Engineer: The target is the alginate biosynthesis regulatory protein from Paenibacillus, possibly one domain of it.

Target sequence: MKAIVIDDENPALMQMQRLIHRDGRLEIAGAYTQAQDALDQWASCEADIVFLDIEMPGMNGLEAGKRLQQLDPDVHIVYVTAYNDHILASVHEGDVYLLKPVDPQRFQQTVTVLQRRIAHKKPN

Starting minibinder: MSEKEIVAEILREVFERLLERAKASLSGFPKEDVEEFDRLMREFFRKILRKALLYVGSPLPPLVENFRAQILFAIELYIDELKKKKAAR

In silico complex, binder last:
Amino acid sequence: MKAIVIDDENPALMQMQRLIHRDGRLEIAGAYTQAQDALDQWASCEADIVFLDIEMPGMNGLEAGKRLQQLDPDVHIVYVTAYNDHILASVHEGDVYLLKPVDPQRFQQTVTVLQRRIAHKKPN
Amino acid sequence: MSEKEIVAEILREVFERLLERAKASLSGFPKEDVEEFDRLMREFFRKILRKALLYVGSPLPPLVENFRAQILFAIELYIDELKKKKAAR
């Protein structure tokens, strides 16, 4: 499984890359500080999963997620948020969230859920 | 004083206290590395302060505690990077 990470904070990008490496089930296909760069390179990344910061300046993560889903309806988005308050009310049911700073156990559980969802899309 | 100004003042005070403690713990590191750490932390703080201001109106103690945890985490990450750099010499 391939993943990209989109977050304008360097410590958050560093944390996510460390969590992905430690977990071992995901290959990093890209890391971006701006959502537009990830959108521009989406086709070449061949990613299954996107870890996406909500609170980015310019194009916030909810808008970026919408655009990614329009490009690839099969993409699995994990929203990463600085705080879990009223902004999360605008995402739809079934979306997956991680609160910063990301807890390693919650990260591993999240990847397990995504692994099952991706496997269920490949019957025969 | 507006609610945004109150949040900003509190978080800036928290940030400066944590940053000064962290810098005091780096006495064995080259001055240029500590100066880079300071710049990186201040860049990070500008970004998370902007994000914290999106949540003005939330109960203040949990908001401050959450962003304090993010500051401490970034300090730990950047210090770990400095330690790796020093060990590689």
């Amino acid at each position: 499984m391939k993943a990209i990470v989109i977050d304008d904070e360097n410590p958050a990008l560093m944390q996510m890359q460390r969590l992905i490496h430690r977990d071992g089930r995901l290959e990093i296909a890209g890391a971006y500080t701006q959502a537009q760069d990830a959108l521009d390179q989406w086709a070449s990344c061949e990613a299954d999963i996107v870890f996406l910061d909500i609170e980015m300046p310019g194009m916030n993560g909810l808008e970026a997620g919408k655009r990614l889903q329009q490009l690839d309806p099969d993409v699995h988005i994990v929203y990463v948020t600085a705080y879990n308050d009223h902004i999360l009310a605008s995402v739809h049911e079934g979306d997956v969230y991680l609160l910063k700073p990301v807890d390693p156990q919650r990260f591993q559980q999240t990847v397990t859920v995504l692994q099952r969802r991706i496997a269920h899309k490949k019957p025969n | 004083m507006s609610e945004k100004e109150i949040v900003a003042e509190i978080l800036r005070e928290v940030f400066e206290r944590l940053l000064e403690r962290a810098k005091a713990s780096l006495s064995g590191f080259p001055k240029e590395d500590v100066e880079e750490f300071d710049r990186l932390m201040r860049e990070f703080f500008r970004k998370i302060l902007r994000k914290a201001l999106l949540y003005v109106g939330s109960p203040l103690p949990p908001l401050v505690e959450n962003f304090r945890a993010q500051i401490l985490f970034a300090i730990e990450l950047y210090i770990d990077e400095l330690k790796k750099k020093k060990a590689a010499r």

Analyst: All structures and effects on binding here are computational predictions, not measurements.

Engineer: What does F44Y do in the binder's second helix?

Analyst: It comes out ahead in the prediction and becomes the baseline. Tyr44 lies against the target's Glu9 and Pro11, just as phenylalanine does. The added hydroxyl may suit the polar surroundings of Glu9, but no new contact explains the gain.

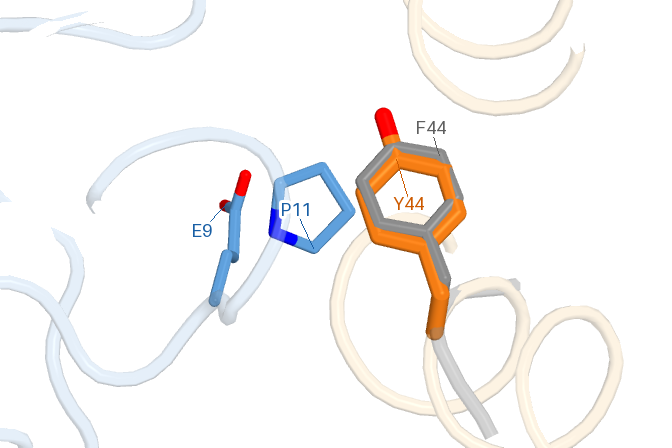
F44Y beside target Glu9 and Pro11, with the old side chain gray, the new one orange and target residues blue. In every panel, a dashed line is a polar contact in that particular model; the text counts only contacts that most of the models share.

Engineer: And R50I, further along that helix?

Analyst: It is a poorer predicted binder, so Arg50 stays. The arginine hydrogen-bonds to the backbone of target Glu55 and rests against Pro57. Isoleucine, shorter and nonpolar, keeps no lasting contact. Binder Lys51 picks up a bond to that backbone, apparently without making up the loss.

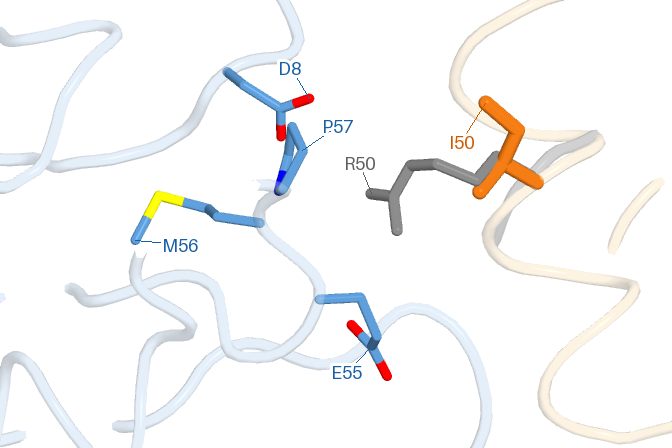
R50I with target Asp8, Glu55, Met56 and Pro57.

Engineer: What about K51A, next door?

Analyst: It is expected to reduce affinity sharply. Lys51 forms salt bridges with the target's Asp7, Asp8, Glu9 and Asp53, and also touches Glu55 and Ala82. With alanine, the binder cannot be placed reliably. That acidic cluster probably needs a positive charge, even with the target's own Lys100 nearby.

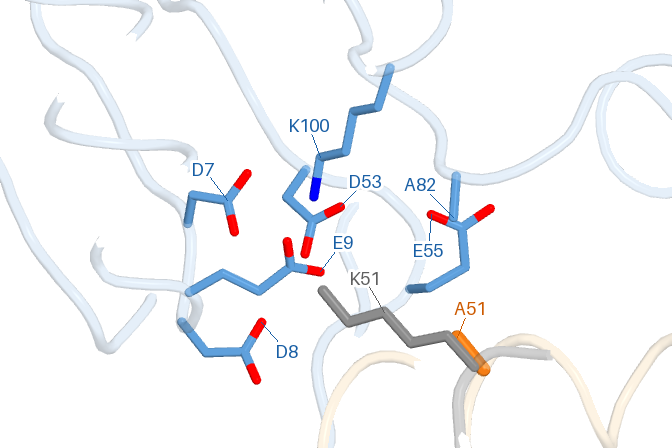
K51A laid onto the baseline's pose, with target Asp7, Asp8, Glu9, Asp53 and Lys100.

Engineer: How does K51H compare with the baseline?

Analyst: It also falls far behind in the prediction, and Lys51 is kept. The arrangement built around the lysine's salt bridges gives way to an uncertain one. Histidine is shorter and mostly uncharged at neutral pH, so it likely shares alanine's lack of reach and charge.

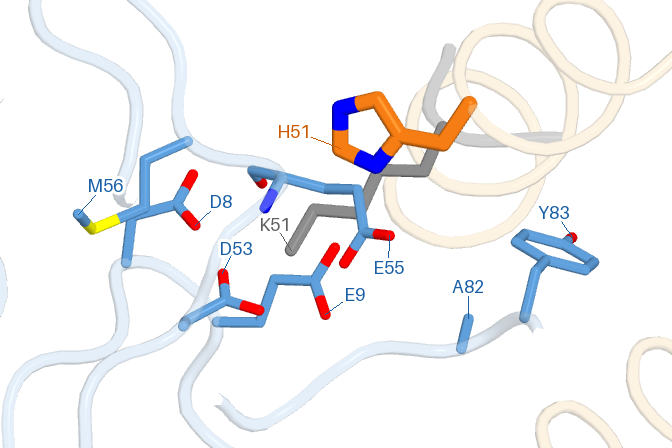
K51H among target Asp8, Glu9, Asp53 and Glu55.

Engineer: What happens with L54K, a turn further on?

Analyst: The predicted effect is strongly negative. Leu54 sits against target Glu55, and lysine turns that contact into a salt bridge. However, binder Arg50 loses its hold on target Glu55 and Pro57, while binder Lys51 leaves Ala82 and bonds to the Glu55 backbone. A further positive charge may unsettle these neighbours at a cost greater than the bridge's worth.

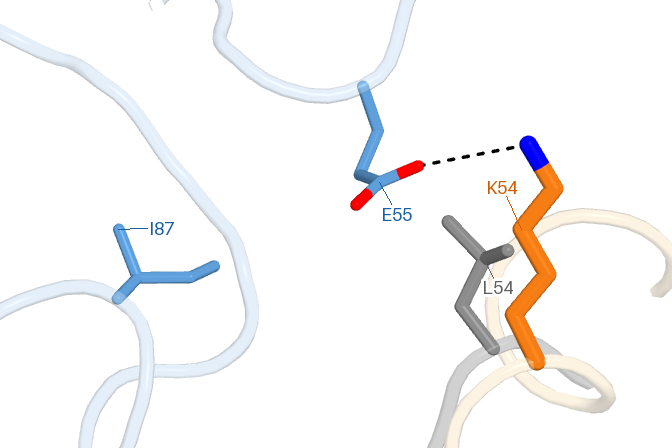
L54K with target Glu55 and Ile87.

Engineer: Back at position 44, what does Y44L give?

Analyst: A much poorer predicted binder, so Tyr44 remains. The ring covers target Glu9 and Pro11, whereas the leucine design has no dependable placement. Since phenylalanine and tyrosine both make that contact, an aromatic face against the proline seems to matter more than hydrophobicity alone.

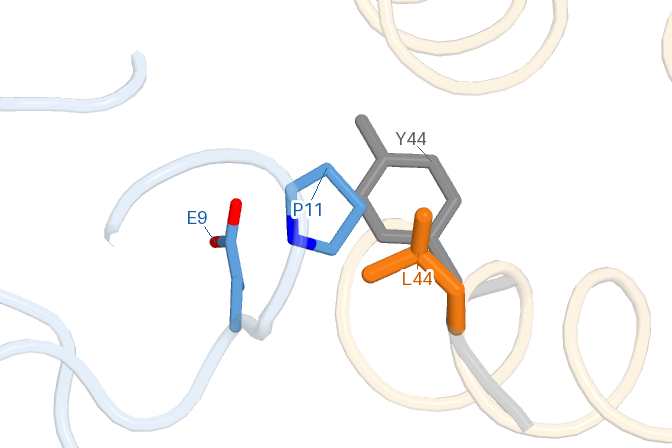
Y44L laid onto the baseline's pose, beside target Glu9 and Pro11.

Engineer: How does Q70H fare in the binder's third helix?

Analyst: It is predicted to be neutral and is not carried forward. Gln70 bonds to the backbone of target Ala82 and touches Lys100. Histidine bonds to both backbones and lies against both residues and Pro101. Binder Asn66 also gains a bond to Ala82, but binder Ser58 loses its bond to Asp85, so the changes may cancel.

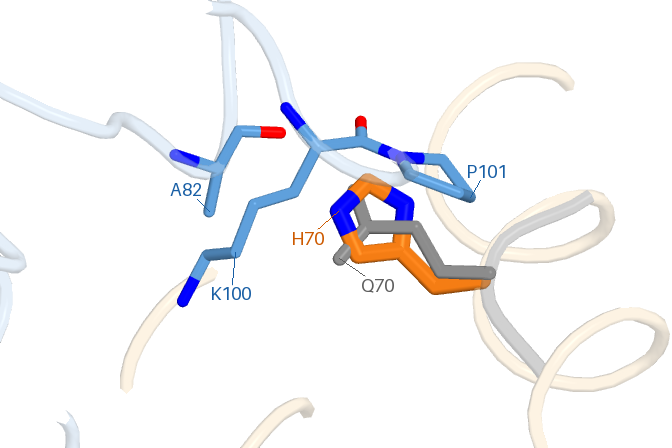
Q70H with target Ala82, Lys100 and Pro101.

Engineer: And N66L, a turn earlier?

Analyst: This replacement is predicted to be highly deleterious. Asn66 leans on target Tyr83, and with leucine the complex is too uncertain to describe. The site may need a small polar side chain, although the tyrosine contact alone does not explain so large a drop.

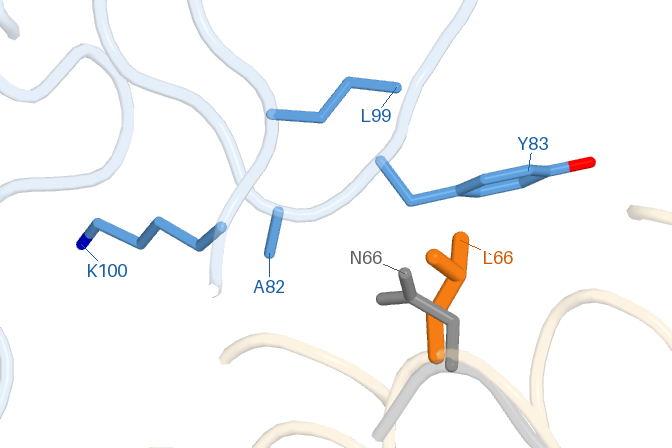
N66L with target Ala82, Tyr83, Leu99 and Lys100.

Engineer: What about D80Q, toward the far end of that helix?

Analyst: It comes out far behind in the prediction. Asp80's salt bridge with target Arg18 becomes a hydrogen bond from neutral glutamine, which suggests that the charge matters. Distant contacts shift too: binder Arg50 and Leu54 lose their links to Glu55, and binder Lys51 trades Ala82 for the Glu55 backbone.

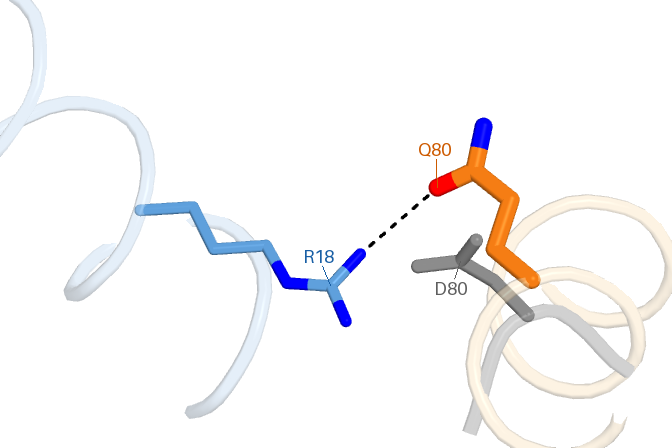
D80Q beside target Arg18.

Engineer: What does Y78Q do nearby?

Analyst: It is expected to reduce affinity greatly. Tyr78 covers Pro11 and Met14 on a target helix, while glutamine makes no persistent contact. This nonpolar patch presumably favors a broad ring over a flexible amide.

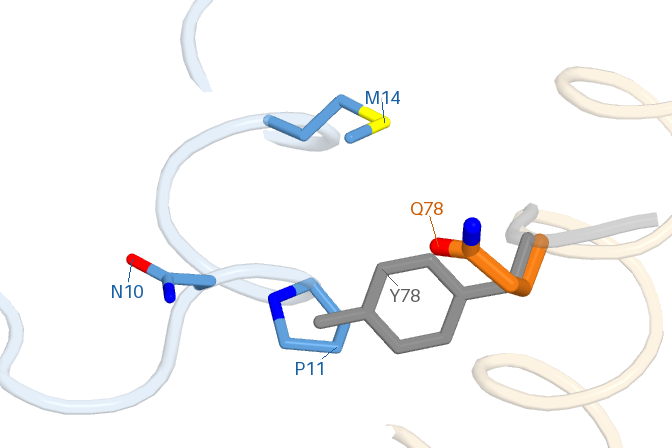
Y78Q with target Asn10, Pro11 and Met14.

Engineer: And F67V, also in the third helix?

Analyst: That design is a far poorer predicted binder. Phe67 reaches Ala82 and Tyr83 in a target loop, and valine appears too short to do so. Binder Asn66 gains contacts with Ala82, but the binder's Arg50, Lys51 and Leu54 all give up interactions with Glu55 or Ala82.

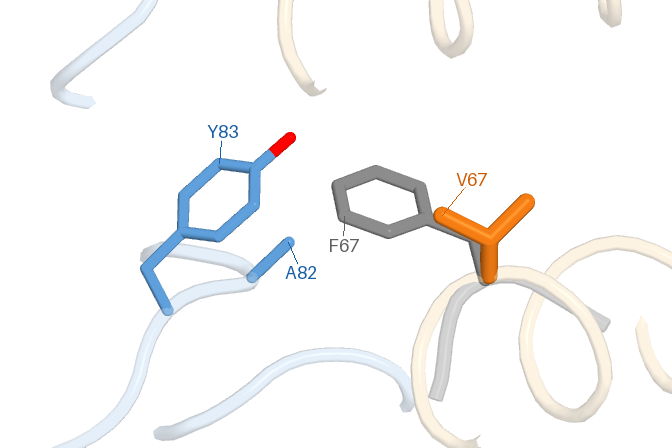
F67V with target Ala82 and Tyr83.

Engineer: How does F73I turn out, in the middle of that helix?

Analyst: Its predicted effect is negative. Isoleucine meets target Gln15 and Pro101, as Phe73 does. Elsewhere, binder Arg50 and Leu54 lose contact with Glu55, and binder Lys51 exchanges Ala82 for the Glu55 backbone. Branching close to the main chain may fit this helical site poorly and alter how the binder sits.

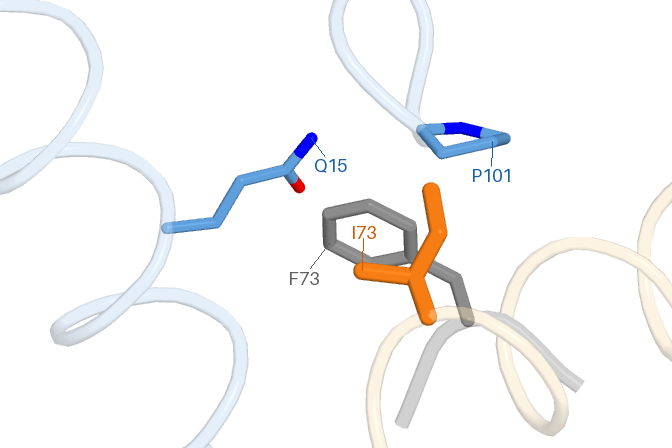
F73I with target Gln15 and Pro101.

Engineer: What about F73Y?

Analyst: It comes out about level in the prediction, so the baseline is unchanged. Tyrosine keeps the contacts with target Gln15 and Pro101, and its hydroxyl adds no bond to the target. Binder Phe67 loses touch with Tyr83 at no evident net cost.

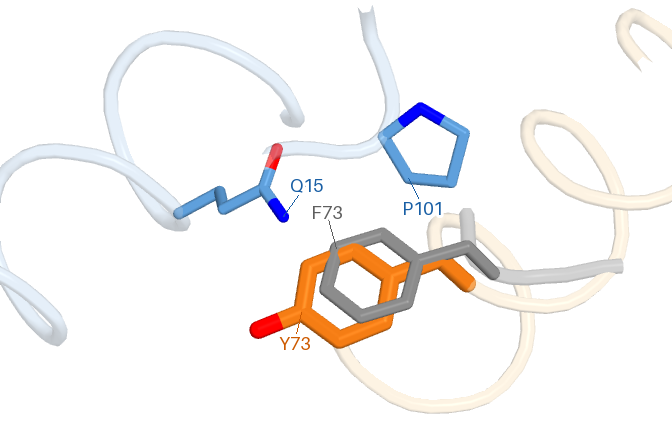
F73Y with target Gln15 and Pro101.

Engineer: And P62K, near the start of the third helix?

Analyst: The predicted effect is neutral, and Pro62 stays. Proline only grazes target Tyr83, whereas lysine rests against it, as does binder Ser58. Lost hydrogen bonds, from Ser58 to target Asp85 and from binder Arg50 to target Glu55, may offset the extra packing.

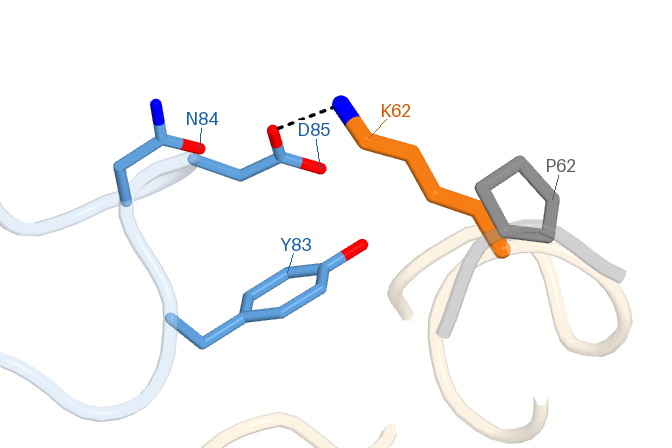
P62K with target Tyr83, Asn84 and Asp85.

Engineer: What does N66Y give?

Analyst: A large expected loss of affinity. Where asparagine sits against target Tyr83, tyrosine leaves the binder without a trustworthy placement. Leucine and tyrosine are both bulkier and more hydrophobic than asparagine, so limited room or a need for its amide could explain both results.

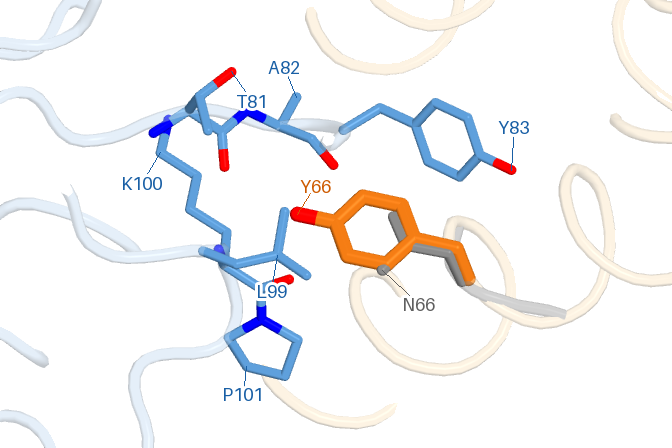
N66Y laid onto the baseline's pose, with target Ala82, Tyr83, Leu99 and Lys100.

Engineer: How about Y55E, in the second helix?

Analyst: It is predicted to be strongly deleterious. Binder Tyr55 hydrogen-bonds to target Glu55 and the Tyr83 backbone, nestling among those residues, Asp85 and Ile87. The glutamate design yields no reliable complex. Removing the ring and bringing a negative charge toward acidic residues probably both hurt.

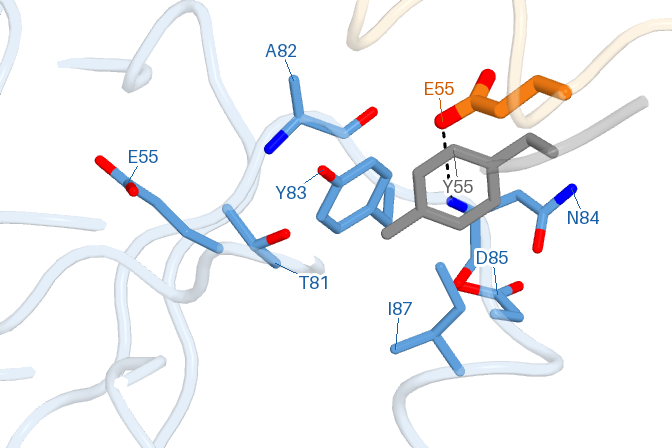
Binder replacement Y55E with target Glu55, Tyr83, Asp85 and Ile87.

Engineer: And F73M?

Analyst: It is expected to enhance affinity and joins the baseline. Met73 touches the same target residues as phenylalanine, Gln15 and Pro101, while binder Phe67 loses contact with Tyr83. The contacts do not explain the gain. A flexible, unbranched chain may fit here more closely than either ring or the branched isoleucine.

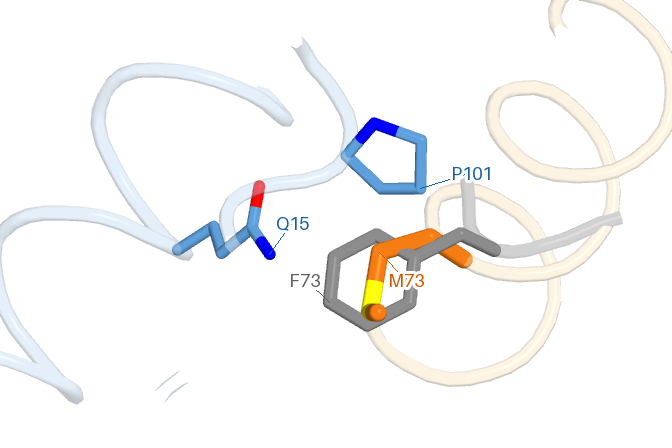
F73M with target Gln15 and Pro101.

Engineer: Which design is best overall?

Analyst: F44Y/F73M, a far better predicted binder than the start, with a confidently modelled interface.

Its sequence: MSEKEIVAEILREVFERLLERAKASLSGFPKEDVEEFDRLMREYFRKILRKALLYVGSPLPPLVENFRAQILMAIELYIDELKKKKAAR

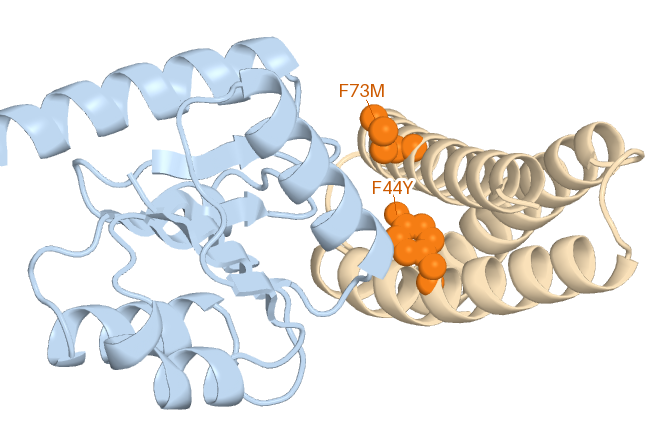
The whole final complex, with the target pale blue, the binder pale orange and the F44Y/F73M side chains as orange spheres.

Engineer: So what does this target want from a binder?

Analyst: On the binder's second helix, the predictions favor Lys51 reaching into the target's acidic cluster, Tyr55 bonding and packing around Glu55 and Tyr83, and leucine over lysine at 54. Position 44 needs a ring against Glu9 and Pro11, preferably tyrosine. Arginine is preferred to isoleucine at 50, although it has no steady contact in the final complex.

On the third helix, they favor compact, polar Asn66 beside target Tyr83, aromatic Phe67 on Ala82, aromatic Tyr78 over Pro11 and Met14, and negatively charged Asp80 facing Arg18. Flexible methionine does best of the residues compared at 73, while positions 62 and 70 each tolerate a replacement without gain.

The predictions argue against removing the charge at 51 or 80, giving up the rings at 44, 55, 67 or 78, enlarging 66, or placing isoleucine at 73. They also give no reason to favor an added contact, even a salt bridge, when it displaces existing ones.